# Tuning a nanobody against HapK, one swap at a time

The target is the REDY-like protein HapK, from Actinomycetes.

Target sequence: MAVSAINMFRLRPGVDAADFESFSAELDRPTCLQFDVVLDFNVYLVDDGDPAHPHVIEVMTVASWPEWEKVRDNASELRPVVSRFDELVEPGSVTTYLTRHSLLPQEI

Starting nanobody, numbered sequentially along the chain: QVQLVETGGGLVQPGGSLRLSCTASGFSSSSFAPTWYRQAPGKQRELVAVIFNYDGYTNYTDSVRGRFTISRDNTKNMVYLQMNSLKPEDTAVYYCNVAGSKSWGQGTQVTVSS

Predicted starting complex, target first:
């Protein structure tokens, strides 16, 4: 069953949105999207100015969460992704919701 | 479609140096991060180094940190791996690629042996 993981997090002090966007565009998204289990991966920057809100929201849709976890934890291509993510993202700030797509019509 | 050609491999003594080069048709200046991988016989291919196009950030697998240097010449559309203080455990076929590509070149053999 496909799962859309919604990750929300804050960037470390001194890290700006351009640093994260560069990481996302050049390494994170292309590396993750090469795996068949990864169906989609989108990154949103939070621009509402509220200091209590996350800075980044990511939505990754995978065909199977357990299969994605195996890839994430074992593929050597993802080691520099994880390492760079940890350098940019404030520790303990990641909130993850594992969701499923609604079966009702969403187009209006 | 990226087409990749790795050159510069050879036989060297322990402690020696080699510089690997990657030429790519379809290698774009705005594309994904260039990478070097290696594969020793009987082992899985492993990432060696990555360089970001945006800001030049580099990272390395722990076993080569301080000995290998990835670099890019944007004017020549070339990516390099400078390999210093080579050890027998660095013996492998070395591949360049870009993040997210499943297309691999033939690689270049590096053999470190006395």
């Amino acid at each position: 069953m496909a799962v859309s993981a919604i990750n929300m997090f804050r960037l470390r002090p001194g890290v700006d949105a351009a640093d994260f966007e560069s990481f996302s565009a050049e390494l994170d998204r292309p590396t993750c999207l090469q795996f068949d289990v990864v169906l989609d991966f989108n990154v949103y920057l939070v621009d509402d100015g509220d200091p209590a809100h996350p800075h980044v929201i990511e939505v990754m849709t995978v065909a199977s969460w357990p299969e994605w976890e195996k890839v994430r934890d074992n593929a050597s291509e993802l080691r520099p992704v994880v390492s760079r993510f940890d350098e940019l993202v404030e520790p303990g700030s990641v909130t993850t919701y594992l969701t499923r797509h609604s079966l009702l019509p969403q187009e209006i | 479609q990226v087409q990749l050609v790795e050159t510069g491999g050879g036989l060297v003594q322990p402690g020696g140096s080699l510089r690997l080069s990657c030429t790519a048709s379809g290698f774009s200046s705005s594309s994904f991060a260039p990478t070097w991988y290696r594969q020793a016989p009987g082992k899985q291919r492993e990432l060696v180094a990555v360089i970001f196009n945006y800001d030049g950030y580099t990272n390395y697998t722990d076993s080569v940190r301080g000995r290998f240097t990835i670099s890019r010449d944007n004017t020549k559309n070339m990516v390099y791996l400078q390999m210093n203080s080579l050890k027998p455990e660095d013996t492998a076929v070395y591949y360049c690629n870009v993040a997210g590509s499943k297309s691999w070149g033939q690689g270049t053999q590096v053999t470190v042996s006395s």

Every structure and binding effect described here is computed rather than measured.

## 1. Ser31 to Met

Ser31 to Met in the binder, compared with the starting design, produces much looser predicted binding. This CDR1 serine only grazes the target's Glu26, and the mutant cannot be placed on HapK with confidence. A long, greasy side chain may suit the loop poorly, but so faint a contact does not explain the loss.

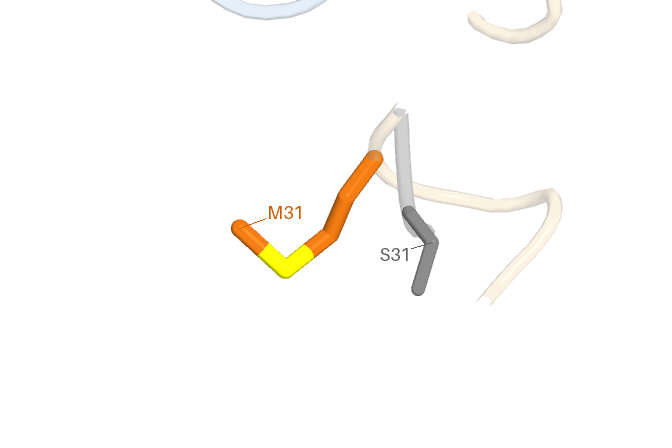
Ser31 to Met, with the old side chain gray and the new one orange; target residues, blue in these close-ups, are too distant to be drawn here. In every panel, a dashed line is a polar contact in that particular model; only those that persist from model to model count as bonds in the text.

## 2. Tyr54 to Leu

The thing to know about Tyr54 to Leu is that it leaves the predicted interaction about the same. In CDR2, the tyrosine rests against the target's Ala18 and Ser22 while its backbone hydrogen-bonds to Glu26. Leucine packs against Ser22 and Glu26 and keeps that backbone bond, and the binder's Tyr57 settles against the target's Glu87. The ring appears dispensable, but the starting design remains the running best.

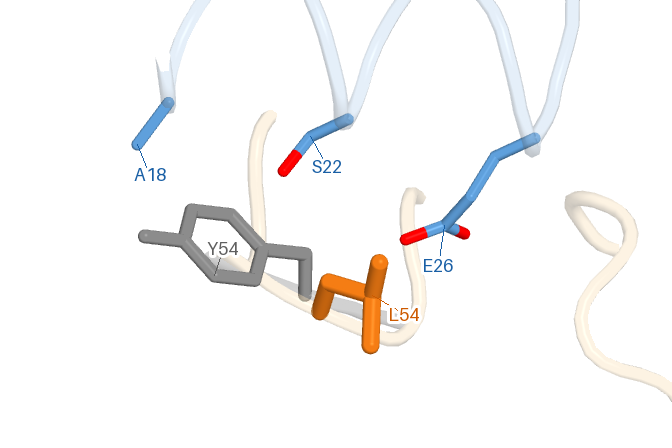
Tyr54 to Leu, beside the target's Ala18, Ser22 and Glu26.

## 3. Gly100 to Ile

Predicted binding strength for the Gly100 to Ile mutant is far lower than for the running best. This CDR3 glycine skims the target's Pro30, Thr31 and Gln34, and with isoleucine no reliable pose emerges. Glycine fits tight spaces and allows unusual backbone angles, so adding a side chain may crowd the helix or distort the loop.

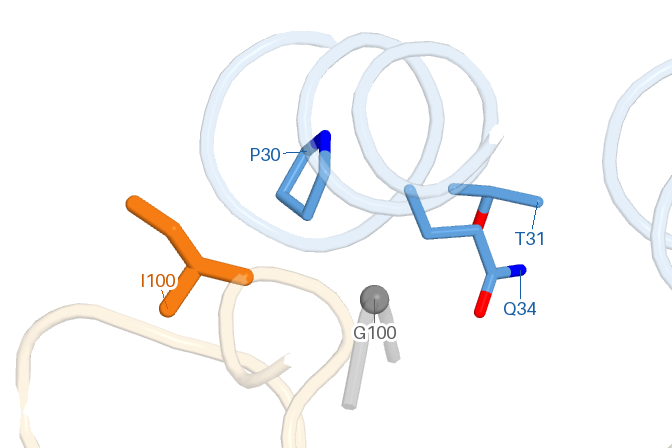
Gly100 to Ile, beside the target's Pro30, Thr31 and Gln34.

## 4. Tyr54 to Thr

Incorporating Tyr54 to Thr is expected to make little difference to affinity. Threonine trades the ring's packing on the target's Ala18 and Ser22 for hydrogen bonds to Ser22 and Glu26, and it also leans on Glu26. The backbone bond to Glu26 survives again. Aromatic, aliphatic and polar residues fare alike here, which suggests that the backbone matters more than the side chain. The running best keeps its tyrosine.

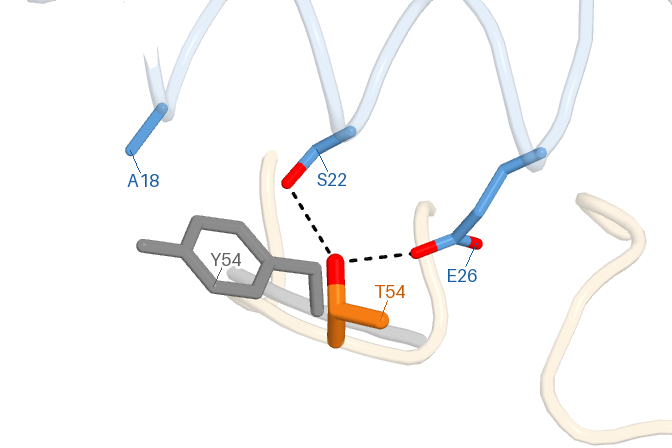
Tyr54 to Thr, beside the target's Ala18, Ser22 and Glu26.

## 5. Val50 to Asp

If the binder is given Val50 to Asp, it is predicted to bind the target much worse. The CDR2 valine makes only light contact with the target's Leu27, yet the mutant has no dependable binding pose. Aspartate removes a hydrophobic side chain from beside a hydrophobic partner and adds a charge. This swap alone cannot separate the two effects.

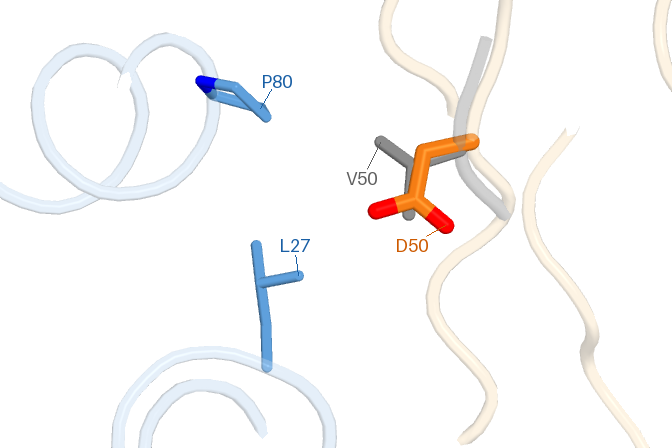
Val50 to Asp, laid onto the earlier design's pose, with the target's Leu27 and Pro80.

## 6. Ser101 to Gly

Ser101 to Gly, compared with the running best, produces roughly equivalent predicted binding. Either residue just brushes the target's Gln34 from CDR3. Next door, the binder's Lys102 loses its hydrogen bond to the Gln34 backbone and its salt bridge to the target's Asp36. Meanwhile, the binder's Asp55 pairs with the target's Arg84, and Tyr57 packs against Glu87. These changes may cancel out, and the swap is not kept.

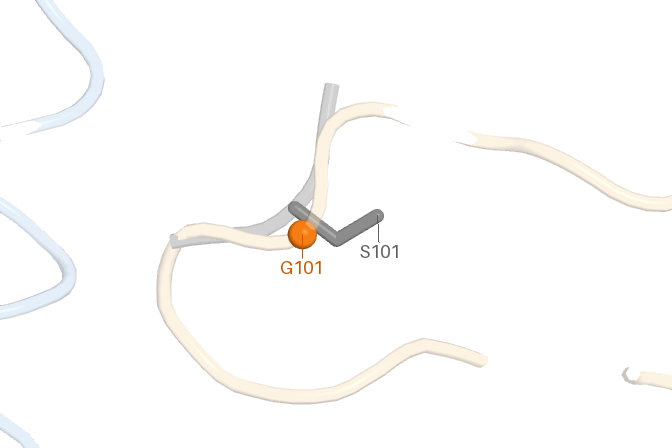
Ser101 to Gly, with no target residue near enough to be drawn.

## 7. Phe32 to Asn

The thing to know about Phe32 to Asn is that it strengthens the predicted interaction with the target. Both side chains lie against the target's Pro30, so the local contact does not explain the gain. The differences appear beyond CDR1: the binder's Leu47 gains a backbone hydrogen bond to the target's Ser76, Asp55 forms a salt bridge with Arg84, and Tyr57 packs against Glu87. Replacing the ring with a polar group may let the whole binder seat better. This mutant becomes the running best.

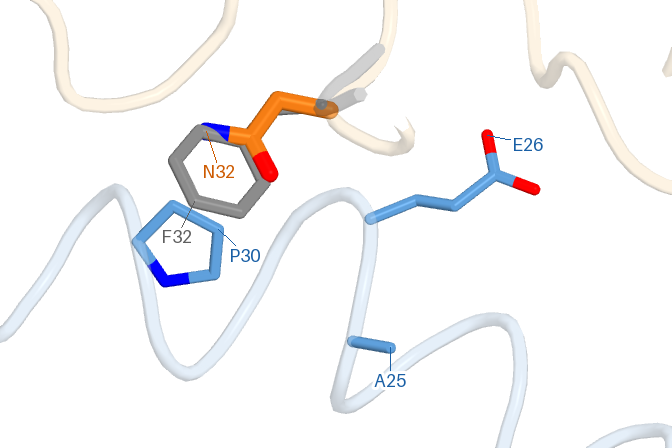
Phe32 to Asn, beside the target's Ala25, Glu26 and Pro30.

## 8. Val50 to Ser

Binding for the Val50 to Ser mutant, as modelled, is far weaker than for the running best. Valine now lightly touches both Leu27 and Pro80 of the target, while the serine version yields no trustworthy complex. Serine is uncharged, so the earlier loss with aspartate is unlikely to reflect charge alone.

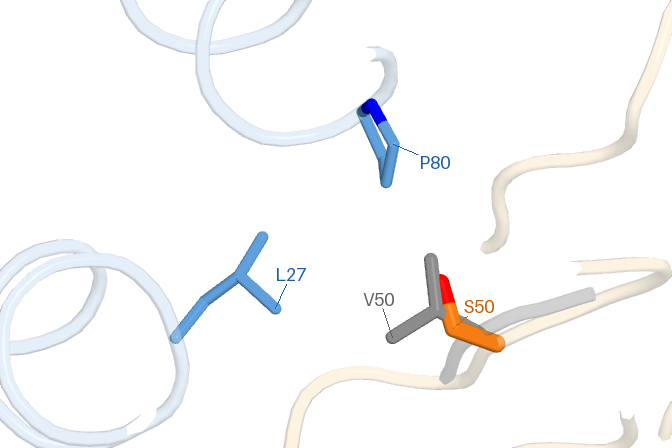
Val50 to Ser, laid onto the earlier design's pose, with the target's Leu27 and Pro80.

## 9. Val50 to Ala

Incorporating Val50 to Ala is predicted to reduce affinity sharply. Alanine stays nonpolar but lacks the methyl branches that reach toward the target's Leu27 and Pro80, and again the pose is uncertain. Taken together, the swaps here suggest that valine's branched, hydrophobic bulk is needed, either to fill space at the interface or to support the binder's own structure.

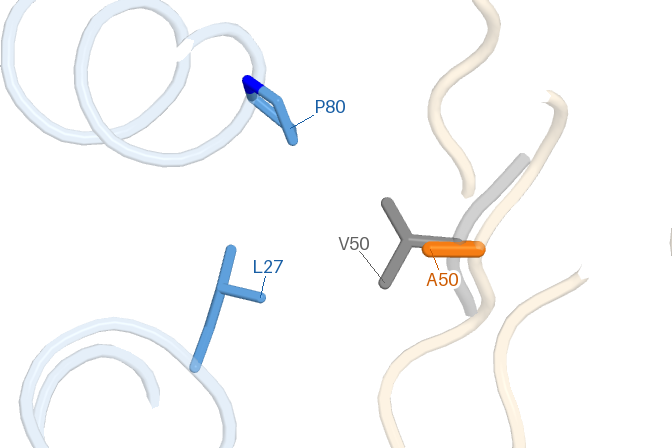
Val50 to Ala, laid onto the earlier design's pose, with the target's Leu27 and Pro80.

## 10. Gly100 to Asn

If the binder is given Gly100 to Asn, it is expected to bind far worse. Glycine's close approach to the target's Pro30, Thr31 and Gln34 gives way to a complex that cannot be modelled confidently. Polar asparagine fares as poorly as hydrophobic isoleucine, pointing to a need for space or for glycine's backbone freedom.

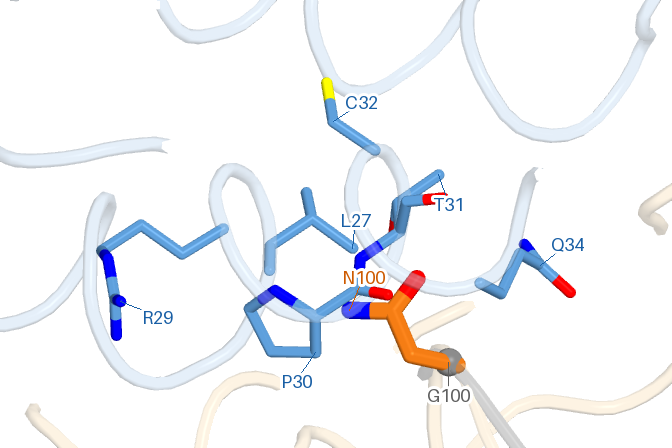
Gly100 to Asn, laid onto the earlier design's pose, with target residues including Pro30, Thr31 and Gln34.

## 11. Tyr57 to Trp

Tyr57 to Trp, compared with the running best, produces much tighter predicted binding. The CDR2 tyrosine packs against the target's Arg84 and Glu87 and hydrogen-bonds to Glu87. Tryptophan keeps all of this and extends to Pro80. Its broader ring probably covers more of the helix while still offering a hydrogen-bond donor.

Elsewhere, the binder's Leu47 packs against the target's Ser76 and Glu77, and Tyr54 hydrogen-bonds to Asp19, although the binder's Phe52 loses its packing on Arg84. The new running best carries Asn32 and Trp57.

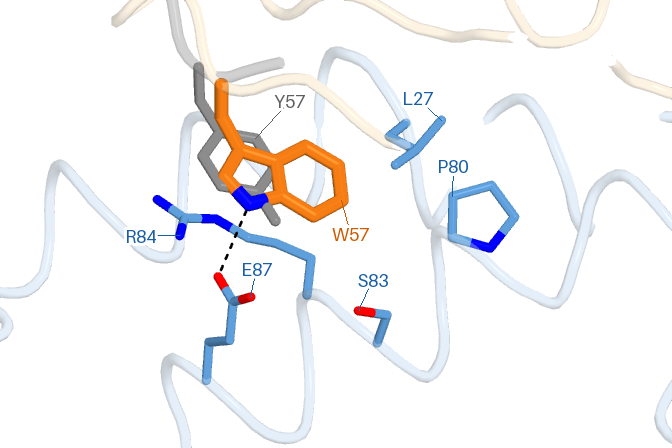
Tyr57 to Trp, beside the target's Leu27, Pro80, Ser83, Arg84 and Glu87.

## 12. Trp57 to Gln

The thing to know about Trp57 to Gln is that it greatly weakens the predicted interaction. Glutamine hydrogen-bonds to the target's Arg84 but gives up the packing on Pro80, Arg84 and Glu87, along with the bond to Glu87. Other contacts shift too: the binder's Gln44 engages the target's Ser76 as Leu47 lets go, and Val50 packs on Leu27 instead of Pro80. New polar contacts apparently cannot replace a broad aromatic face, so Trp57 stays.

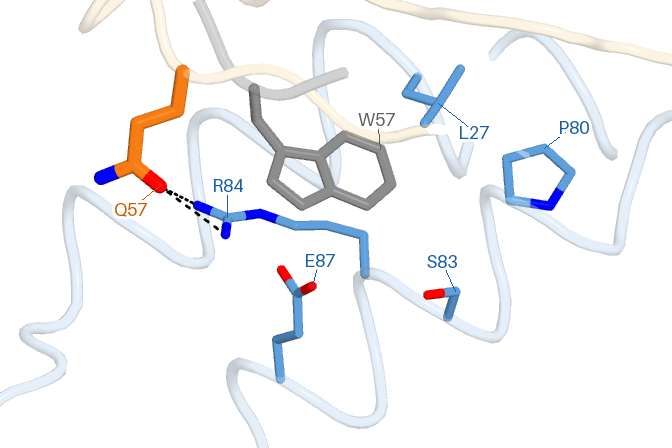
Trp57 to Gln, beside the target's Leu27, Pro80, Ser83, Arg84 and Glu87.

## 13. Asn53 to Tyr

Predicted binding strength for the Asn53 to Tyr mutant is lower than for the running best. Both residues hydrogen-bond to the target's Glu26 through the CDR2 backbone, but only asparagine also packs against it. The binder's neighboring Tyr54 leaves the target's Asp19 for Ala18. The compact amide may simply nestle against Glu26 better than a ring can, and Asn53 is retained.

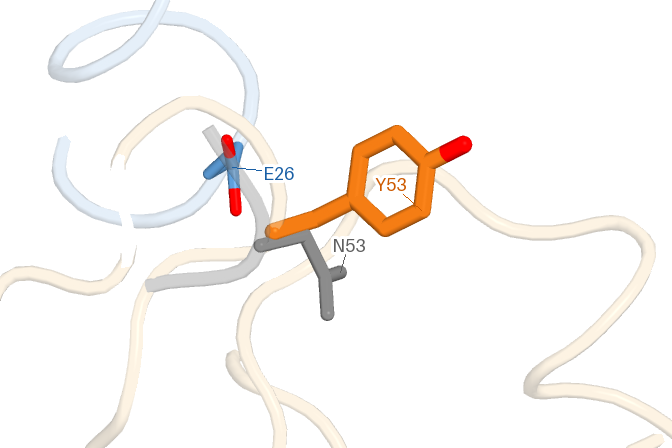
Asn53 to Tyr, beside the target's Glu26.

## 14. Asn59 to Asp

Incorporating Asn59 to Asp is not expected to alter affinity appreciably. This CDR2 position keeps its packing on the target's Pro80 and exchanges a hydrogen bond to Ser83 for a salt bridge to Arg79. The binder's Tyr60 adds a backbone hydrogen bond to Arg79, but the binder's Arg65 now sits near that same positive charge. Repulsion and the lost bond may offset the gains, and the running best is unchanged.

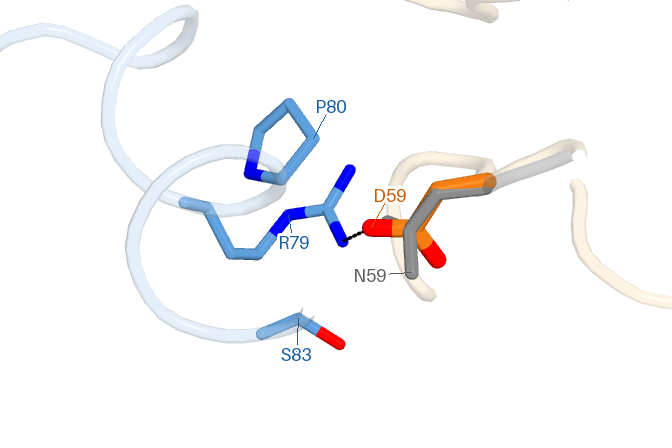
Asn59 to Asp, beside the target's Arg79, Pro80 and Ser83.

## 15. Asn32 to Arg

If the binder is given Asn32 to Arg, it is predicted to bind about as well as before. Arginine rests against the target's Pro30 just as asparagine does. Since a long, charged residue matches a short, neutral one, the earlier gain seems to come from replacing phenylalanine with something polar rather than something smaller. Asn32 carries forward.

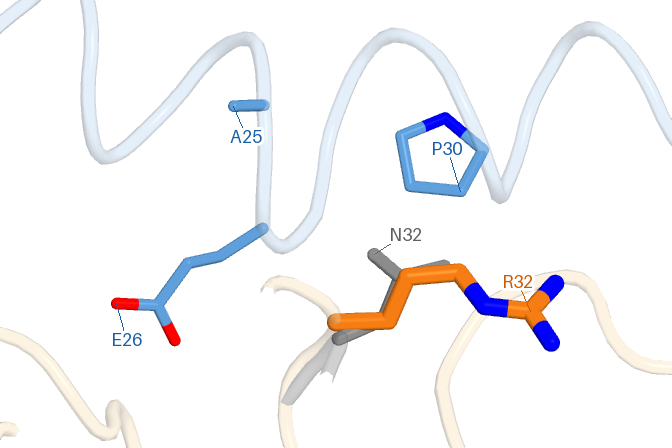
Asn32 to Arg, beside the target's Ala25, Glu26 and Pro30.

## 16. Asp55 to Tyr

Asp55 to Tyr, compared with the running best, produces far looser predicted binding. The CDR2 aspartate forms a salt bridge with the target's Arg84, whereas the mutant finds no convincing pose. Tyrosine both removes the complementary charge and adds a bulky ring, and either could be responsible.

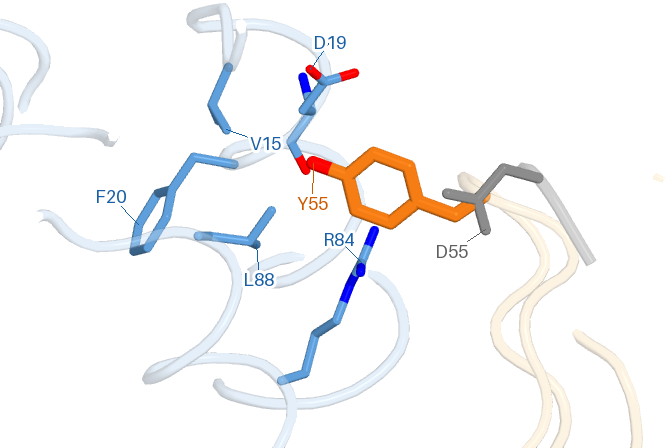
Asp55 to Tyr, laid onto the earlier design's pose, with target residues including Asp19, Phe20 and Arg84.

## 17. Phe52 to Leu

The thing to know about Phe52 to Leu is that it strengthens the predicted interaction. From CDR2, phenylalanine packs against the target's Phe23 and Leu27. Leucine keeps both and adds Glu26, suggesting that a smaller, more flexible hydrophobic group fits this patch better. The binder's Tyr54 again moves from the target's Asp19 to Ala18. That shift also accompanies the loss with Asn53 to Tyr, so it is unlikely to decide either outcome. Leu52 joins the running best.

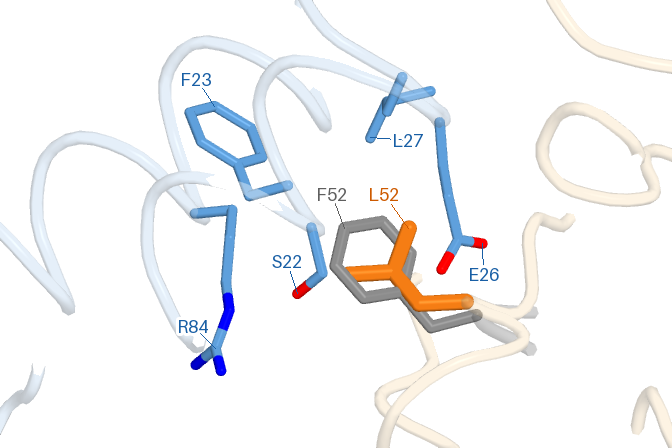
Phe52 to Leu, beside the target's Ser22, Phe23, Glu26, Leu27 and Arg84.

## What the predictions favor against HapK

The best design overall combines Phe32 to Asn, Tyr57 to Trp and Phe52 to Leu. It is predicted to bind far better than the starting nanobody, with a confidently modelled interface.

Final sequence: QVQLVETGGGLVQPGGSLRLSCTASGFSSSSNAPTWYRQAPGKQRELVAVILNYDGWTNYTDSVRGRFTISRDNTKNMVYLQMNSLKPEDTAVYYCNVAGSKSWGQGTQVTVSS

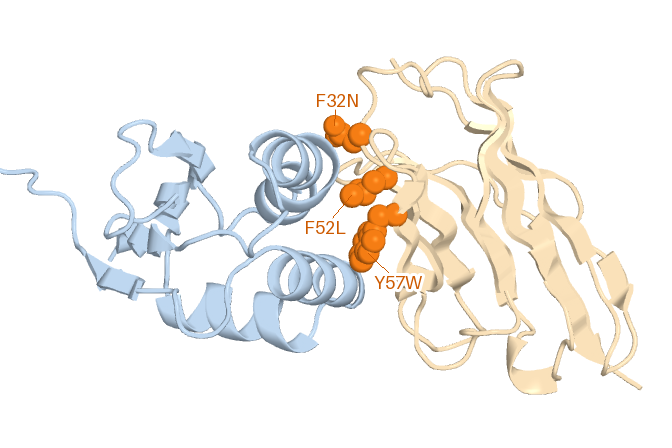
The final complex, with the target pale blue, the binder pale orange and the side chains that differ from the start as orange spheres.

The predictions favor a binder that spans HapK's helices, largely through CDR2. Binder position 57 does best with a broad aromatic ring that covers the target's Pro80, Arg84 and Glu87 and hydrogen-bonds to Glu87. Position 52 prefers leucine to phenylalanine against the target's Phe23 and Leu27. Valine is favored at 50, beside the target's Pro80, and aspartate at 55, opposite Arg84.

The target's Glu26 is held by backbone hydrogen bonds from the binder's Ala33, Asn53 and Tyr54, with asparagine preferred to tyrosine at 53. In the framework, the binder's Tyr37, Leu47 and Asp62 meet the target between Ser76 and Pro80. In CDR3, Ala99 lies against the target's Leu27 and Pro30, while Lys102 reaches Gln34 and Asp36. These framework and CDR3 residues are never swapped, so their individual worth is untested.

Binder position 32 favors a polar residue, and positions 54, 59 and 101 tolerate the alternatives tried. The models argue against methionine at 31, a smaller or polar residue at 50, tyrosine at 55, glutamine at 57 and an added side chain at 100. Light contact is no guarantee of freedom here: Ser31, Val50 and Gly100 scarcely touch HapK at the start, yet every swap tried at them brings a large predicted loss.